The target is a Holliday junction resolvase from Nitrososphaerota, possibly only one domain of it: MANSYVLGRSREHNLLNKLRTNGWFAIRGSGSKAGMVVVDGKKYFPIDIISVKKEKKKTIVWFIQVSKYLSDIDEIERKYLVKWAKKVGAEPVLAWTFEKRRKSNPKRGKWEFYNLISKKYIEINIKDSKK
The starting binder is a nanobody, numbered here sequentially from its first residue: QVQLQESGGGLVQAGGSLRLSCAASGNIDDFSLMGWYRQAPGKEREFVAGIFGEVDTNYADSVKGRFTISRDNAKNTVYLQMNSLKPEDTAVYYCAVARLSRGGGGGASFYWGQGTQVTVSS

Computed backbone of the complex, before any changes:
């Protein structure tokens, strides 16, 4: 079966497409050295996706880390996601999807977003890839 | 303030190639997003390709394998090499730049170019 790396890339692709369909200029940044940080000789890439949307009065920027599990968040990646976002006035956002096959779960297949600075869930209308 | 100038559009036969360029004025560094959108008549503007830094390239599924985005930071220019063109690629192509400030305290800025027409005839 697909390993966790392949599944992680698939989740990022799904989110990228949904963001783009909903008016965001979104690109994957996880291969870039520009967001990389080294702590104790280990490399970290805390920004998985950079997503930008022009609104009437301001440009909104999300630095997104895609999590497999809400409770399994790397502390170093969370720290530097926040640090990098603060440097440019971006919002550090955790994003996850409920991929488990509990048919009774009303959130199955949906994305949730959490702002690490405001400590609030973000309510947005992220529609599936709509024509 | 950043100004964007697209060039390289035109009329080409199906199967042909074009190279679009977008030159940006002002300071654009590798901590910025540059990309291309397109808009066909009667349709909404759609993402085509984007690049962050020099290596994080991203493509819409419809152009993957045919289009290549690159940038030359020394010239503040992003390119879109378009090969194996199809009539469905006919659109106005817009350059997009999102400048992210590293220096702190600054907000992000987002700029559109004025567009360049690409027409692919059968």
């Amino acid at each position: 079966m697909a390993n966790s790396y392949v599944l992680g890339r698939s989740r990022e692709h799904n989110l990228l497409n949904k963001l783009r369909t909903n008016g965001w200029f979104a690109i994957r940044g996880s291969g870039s050295k520009a967001g990389m940080v080294v702590v104790d000789g280990k490399k970290y890439f805390p920004i998985d996706i950079i997503s930008v949307k022009k609104e009437k009065k301001k440009t909104i920027v999300w630095f997104i880390q895609v999590s497999k599990y809400l409770s399994d968040i790397d502390e170093i990646e969370r720290k530097y996601l926040v640090k990098w976002a603060k440097k440019v006035g971006a919002e550090p956002v955790l994003a996850w999807t409920f991929e488990k096959r509990r048919k009774s779960n009303p959130k199955r297949g949906k994305w949730e977003f959490y702002n690490l600075i405001s400590k609030k869930y973000i309510e947005i209308n992220i529609k599936d890839s709509k024509k | 303030q950043v100004q964007l100038q697209e060039s390289g559009g035109g009329l080409v036969q199906a199967g042909g190639s074009l190279r679009l360029s977008c030159a940006a004025s002002g300071n654009i560094d590798d901590f910025s997003l540059m990309g291309w959108y397109r808009q066909a008549p009667g349709k909404e503007r759609e993402f085509v390709a984007g690049i962050f830094g020099e290596v994080d390239t991203n493509y819409a599924d419809s152009v993957k394998g045919r289009f290549t985005i690159s940038r030359d930071n020394a010239k503040n220019t992003v390119y879109l090499q378009m090969n194996s063109l199809k009539p469905e690629d006919t659109a106005v192509y817009y350059c997009a730049v999102a400048r992210l400030s590293r220096g702190g305290g600054g907000g992000a800025s987002f700029y559109w170019g004025q567009g360049t027409q690409v027409t692919v005839s059968s």
All structures and binding effects described here are computed, with a model's score of the interface standing in for any measurement.

The first step applies G50→L/G104→Y, one mutation in CDR2 and one in CDR3. The predicted effect is strongly negative, and the parent is kept. In the parent, G50 makes only slight contact with the target's F25 and I27, while G104 has no lasting contact. The model does not place either new side chain reliably, so no new contacts can be read. Both mutations replace a glycine with something much bulkier, and crowding is a plausible reason, but the pair cannot be separated.

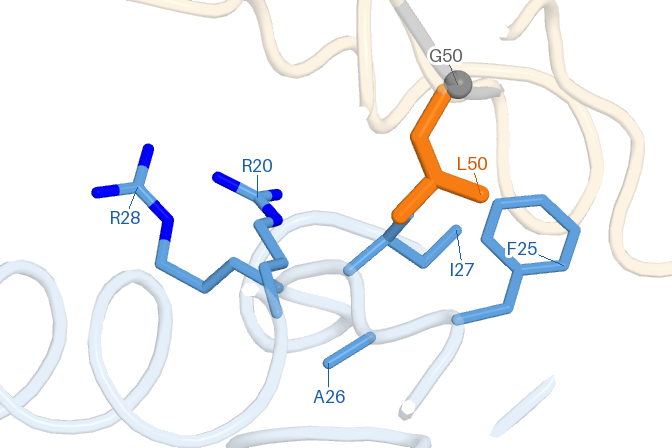
G50→L laid onto the parent's pose, with the old side chain in gray, the new one in orange and the target's R20, F25, A26, I27 and R28 in blue. Throughout, dashed lines are the polar contacts of just the one model drawn; some don't hold up in repeat predictions, and the text doesn't count them.

Next comes L100→F in CDR3. It is inferior to the parent by the score, so L100 stays. L100 sits against the target's V61 and F63. The phenylalanine shifts to I50, V52, V61 and V88, and the binder's F31 also picks up W84. On paper that is a richer set of hydrophobic contacts, so the contacts do not explain the drop. The example is useful for that reason: more contact does not guarantee a better prediction.

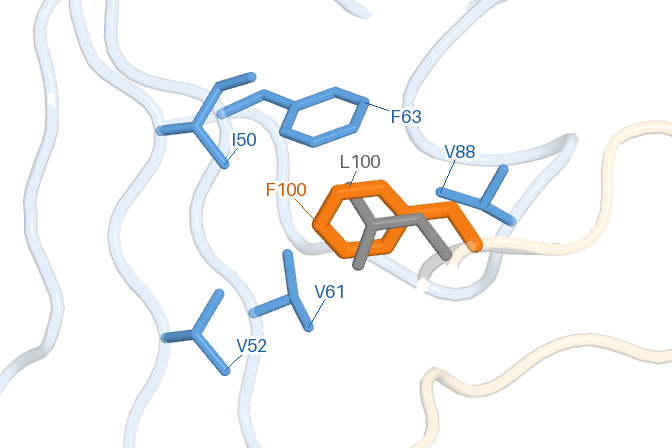
L100→F beside the target's I50, V52, V61, F63 and V88.

The following step combines L33→K in CDR1 with D56→L in CDR2. Predicted binding is greatly reduced, and neither mutation is carried forward. L33 packs against the target's F25, I27 and I50, a hydrophobic patch. D56 lies along the target loop G29, G31 and S32, where its side chain hydrogen-bonds to the backbone of G31 and S32. Neither replacement gets a dependable position in the model. The swap puts a charge where the surroundings are greasy and a greasy side chain where they are polar, which probably hurts, though the share of each mutation is unknown.

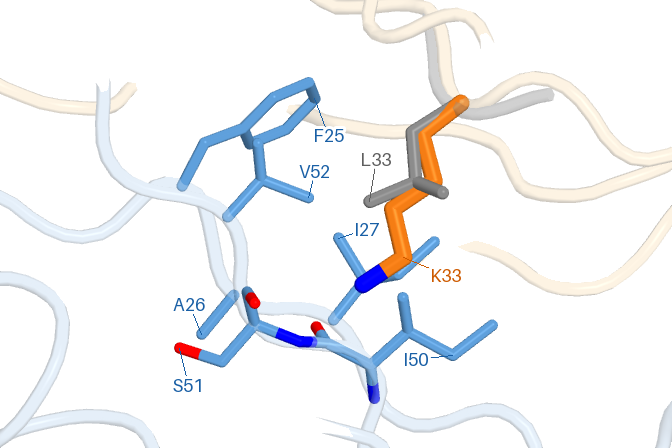
L33→K laid onto the parent's pose, near the target's F25, A26, I27, I50, S51 and V52.

A108→N, in CDR3, is tested alone. It is superior by the score, and N108 becomes part of the new parent. The alanine touches only the target's T59. The asparagine keeps that contact, adds V61, and its side chain hydrogen-bonds to the backbone of V88. Elsewhere, the binder's F52 loses its contact with I27. The likely gain is the new hydrogen bond, which alanine's side chain cannot make.

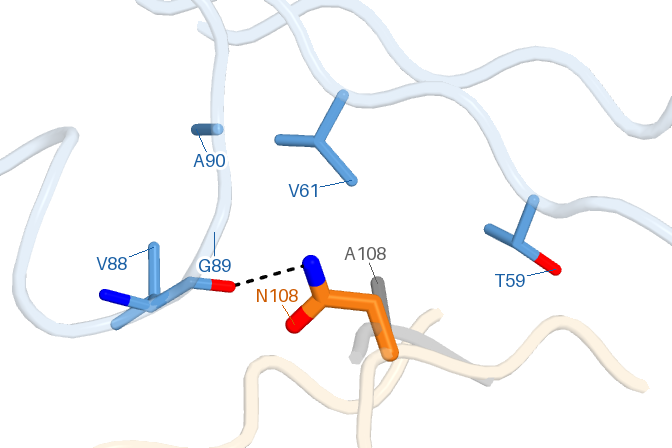
A108→N with the target's T59, V61, V88, G89 and A90.

With N108 in place, the next step tries D56→Q/A98→M. The predicted effect is strongly negative, and both positions revert to the parent. D56 still hydrogen-bonds to the backbone of the target's G31 and S32, and it also packs against R28 and G29. A98, in CDR3, rests on V52. The model is unsure where either new side chain goes. Glutamine is longer than aspartate and uncharged, and methionine is much larger than alanine; either change could be at fault.

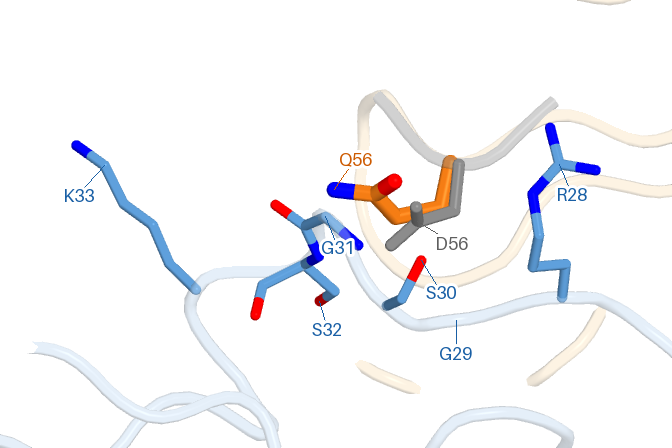
D56→Q laid onto the parent's pose, near the target's R28, G29, S30, G31, S32 and K33.

The next mutation, N108→I, returns to position 108. It is predicted to diminish binding, so the asparagine remains. Isoleucine packs on the target's T59, V61, V88 and G89, a broader hydrophobic contact than before, but the hydrogen bond to the backbone of V88 is gone. The binder's R102 gains a hydrogen bond to the backbone of A34, and F110 trades K54 for V52. Taken with the alanine result, this suggests that a polar side chain able to hydrogen-bond matters more here than extra greasy surface.

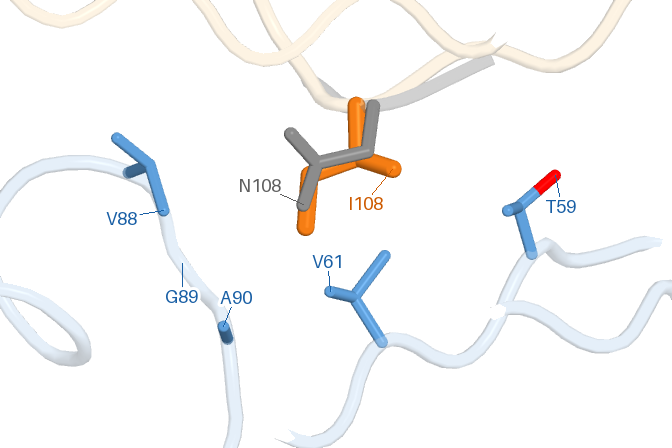
N108→I with the target's T59, V61, V88, G89 and A90.

L33→W tests a large aromatic at position 33. Predicted binding falls sharply, and the parent keeps its leucine. L33 nestles against the target's F25, I27 and I50, whereas the model finds no reliable placement for the tryptophan. Tryptophan is hydrophobic too, so greasiness alone is not enough; its size is the likely problem.

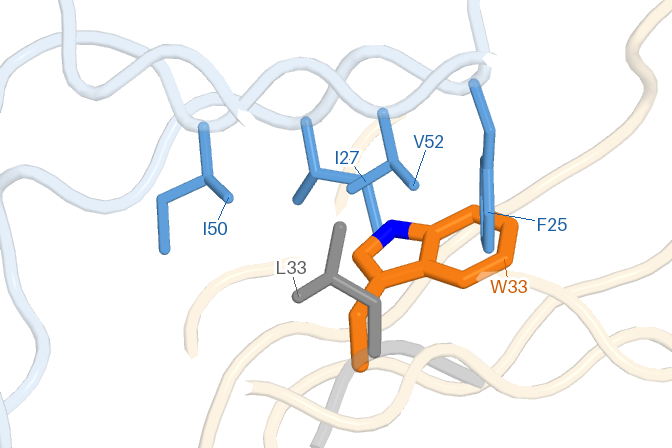
L33→W laid onto the parent's pose, near the target's F25, I27, I50 and V52.

Now F31→V in CDR1 is paired with N58→A in CDR2. The pair is far inferior by the score, and the parent is unchanged. F31 packs on the target's A34 and V88, and the smaller valine loses steady contact altogether. N58 hydrogen-bonds to R20 and to the backbone of R28, while packing on I27 and R28; alanine retains only the I27 contact. Losing those polar links is a reasonable explanation, but the loss at position 31 may contribute as well.

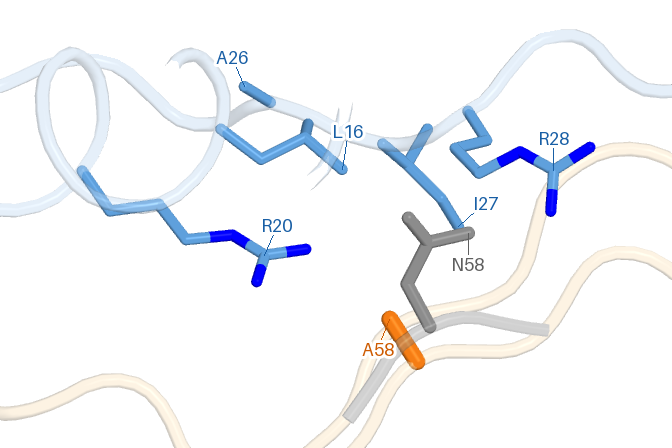
N58→A with the target's L16, R20, A26, I27 and R28.

Position 58 is changed again in N58→Y/F110→L. Predicted binding drops by a large margin, and neither mutation is kept. Y58 still packs on the target's I27 and R28 and still hydrogen-bonds to the backbone of R28, but it loses the hydrogen bond to R20. In CDR3, L110 keeps the contacts F110 had with F25 and K54 and adds V52 and K53. The missing link to R20 is the clearest loss, though the loss of an aromatic ring at 110 cannot be ruled out.

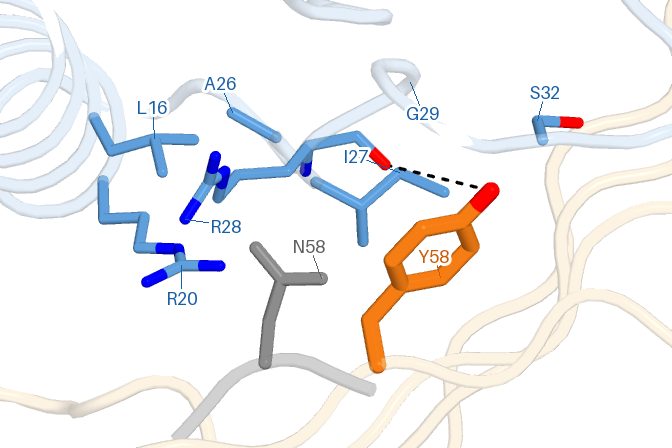
N58→Y with the target's L16, R20, A26, I27, R28, G29 and S32.

L33→S goes to the other extreme of size. The predicted effect is strongly negative, and L33 stays. Serine is small and polar, so it is poorly suited to fill the space beside the target's F25, I27 and I50, and the model does not give it a trustworthy position.

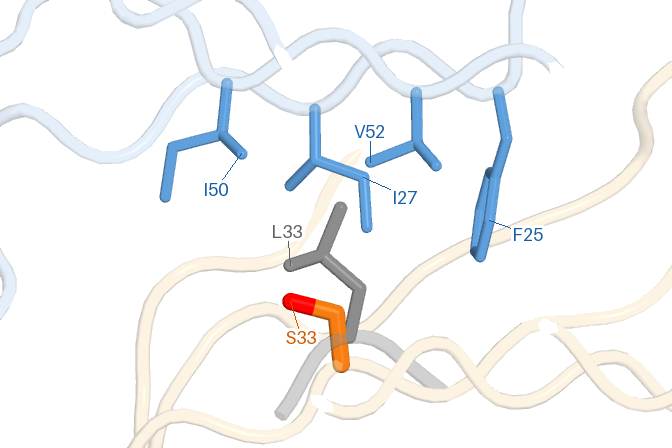
L33→S laid onto the parent's pose, near the target's F25, I27, I50 and V52.

L33→K reappears, this time without a partner. Predicted binding is again greatly reduced, and the parent stands. The lysine has no dependable placement. This shows that K33 is enough to cause a large predicted loss by itself, which fits a charged side chain meeting the hydrophobic F25, I27 and I50 of the target. It does not show whether D56→L did further harm in the earlier pair.

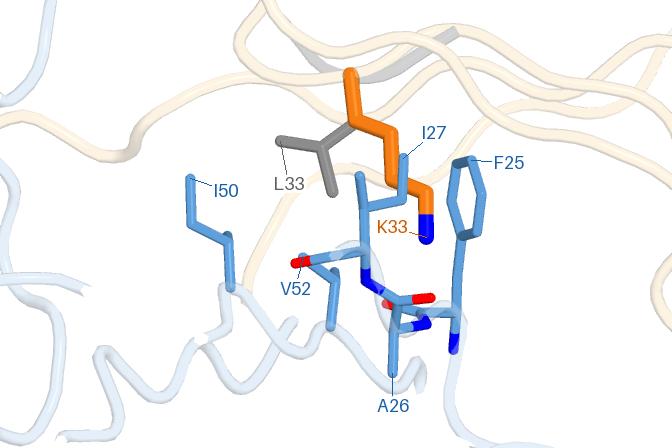
L33→K laid onto the parent's pose, near the target's F25, A26, I27, I50 and V52.

L33→I is a much gentler change. Predicted binding is essentially unchanged, and the parent retains leucine. Isoleucine packs on the same target residues, F25, I27 and I50, and the binder's F52 regains contact with I27. The two side chains are alike in size and greasiness, which probably explains the match.

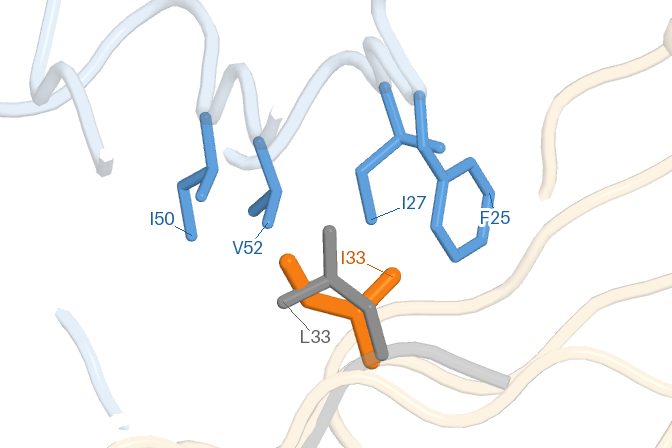
L33→I with the target's F25, I27, I50 and V52.

The next step joins F31→M and N58→D. It is predicted to boost binding, and both mutations enter the new parent. M31 keeps the contact with the target's V88 but loses A34. D58 forms a salt bridge with R20 and R28, while keeping its packing on I27 and its hydrogen bond to the backbone of R28. Nearby, L33 exchanges I50 for V52, F47 adds I27, and D56 gains a hydrogen bond to the side chain of S32. A negative charge facing two arginines is the likeliest source of the gain, but M31 was never tested separately.

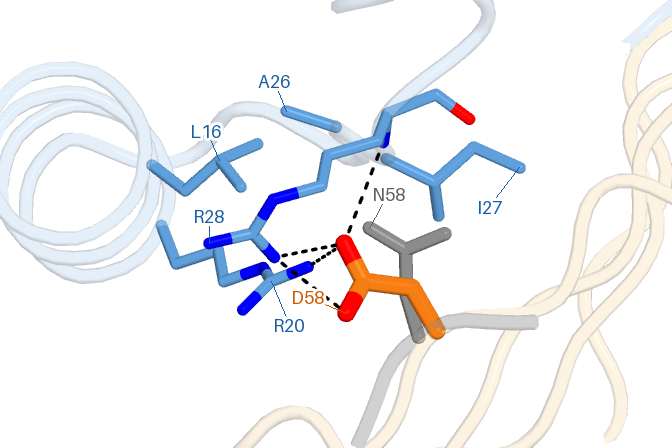
N58→D with the target's L16, R20, A26, I27 and R28.

From this parent, F52→L/G104→P alters CDR2 and CDR3 together. The pair is inferior by the score and is dropped. F52 packs on the target's A34 and I50, while L52 only grazes I27 and I50. G104 has a backbone-to-backbone hydrogen bond with K87, and P104 has no steady contact. L33, D56 and L100 each lose a contact too. The smaller side chain at 52 and proline's restricted backbone are both credible causes, and this step cannot choose between them.

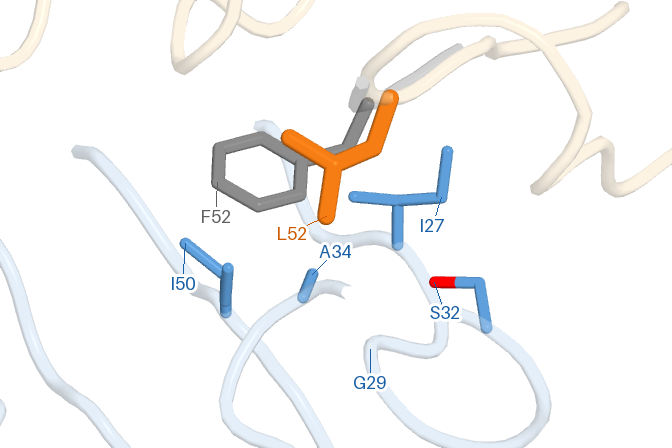
F52→L with the target's I27, G29, S32, A34 and I50.

D56→N/F110→Y makes two conservative changes. Predicted binding is reduced, so D56 and F110 remain. N56 still hydrogen-bonds to the target loop, now to the backbone of G29, S30 and S32, but it loses the bonds to the backbone of G31 and the side chain of S32. Y110 keeps F25 and K54 and loses V52. These are modest rearrangements, and they do not clearly account for the decline.

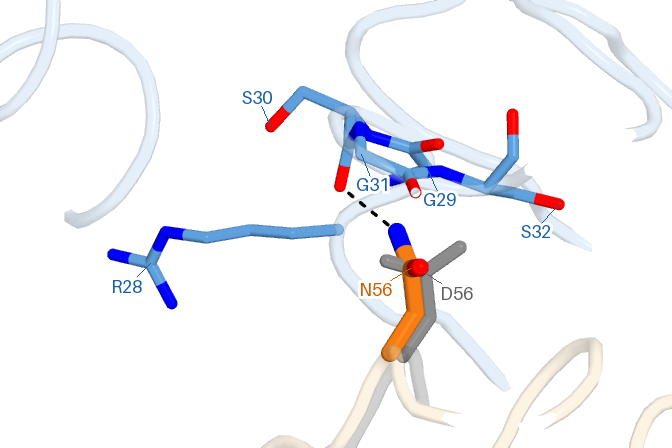
D56→N with the target's R28, G29, S30, G31 and S32.

Another pair follows, Y59→S in CDR2 with F110→E in CDR3. The predicted effect is strongly negative, and the parent is retained. Position 59 makes only marginal contact with the target's R20 before and after. F110 packs on F25, V52 and K54, but E110 merely grazes K54 and T59. D56 also loses its contacts with S32's backbone and its packing there. Replacing a greasy aromatic with a charged side chain is the probable main cause, with Y59→S not excluded.

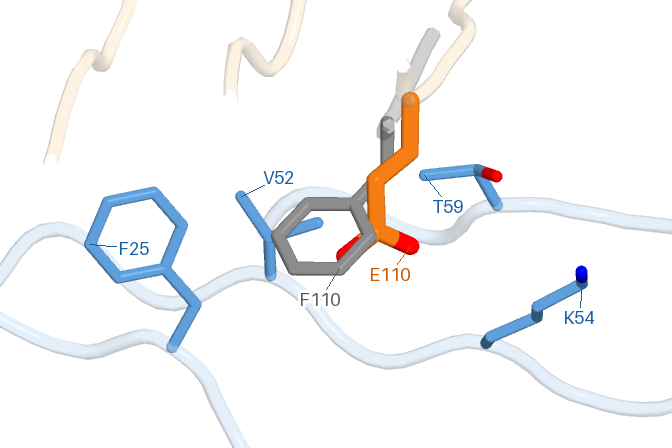
F110→E with the target's F25, V52, K54 and T59.

G103→Y adds a large aromatic in CDR3. Predicted binding is about the same, and the parent keeps glycine. G103 meets the target through a backbone-to-backbone hydrogen bond with K87, and Y103 preserves it. Since this contact does not depend on the side chain, the tolerance is understandable.

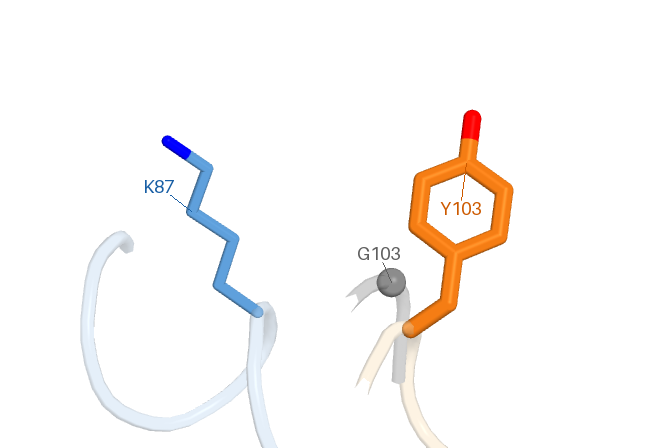
G103→Y with the target's K87.

The best design overall is therefore the parent carrying A108→N, F31→M and N58→D. It is superior to the starting binder by the score, and its modelled interface is held with moderate confidence: QVQLQESGGGLVQAGGSLRLSCAASGNIDDMSLMGWYRQAPGKEREFVAGIFGEVDTDYADSVKGRFTISRDNAKNTVYLQMNSLKPEDTAVYYCAVARLSRGGGGGNSFYWGQGTQVTVSS

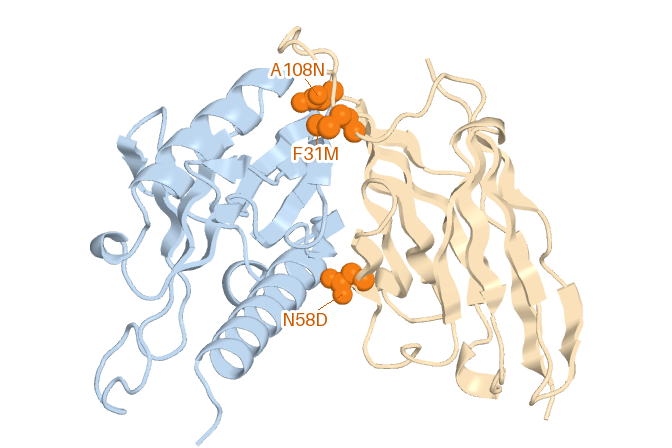
The whole final complex, with the target in pale blue, the binder in pale orange and the side chains that differ from the start as orange spheres.

What does this target want from a binder? The predictions favor a greasy center with polar contacts around it. At position 33, facing the target's F25 and I27 and the neighboring I50 or V52, they favor a mid-sized aliphatic: leucine and isoleucine are equivalent, while lysine, serine and tryptophan each cost a great deal. At position 58, they favor aspartate, whose charge suits R20 and R28; alanine and tyrosine fare badly, though every change there came with a partner.

Position 108 is the clearest lesson, because each change was made alone. Asparagine, which reaches the backbone of V88, beats both alanine and isoleucine. Position 56 appears to want aspartate against the G29 to S32 loop, and position 110 appears to want phenylalanine against F25, V52 and K54. Every replacement at either site accompanied a loss, but always in a pair. Phenylalanine at 52 is supported by the same kind of mixed evidence, and leucine at 100 is preferred to phenylalanine for reasons the contacts leave open.

In CDR3, position 103 tolerates a large side chain while its backbone bond to K87 persists; position 104 is less certain. The things to avoid are charge or excess bulk at 33, loss of the polar links at 58 and 108, and judging a mutation only by how much new surface it touches.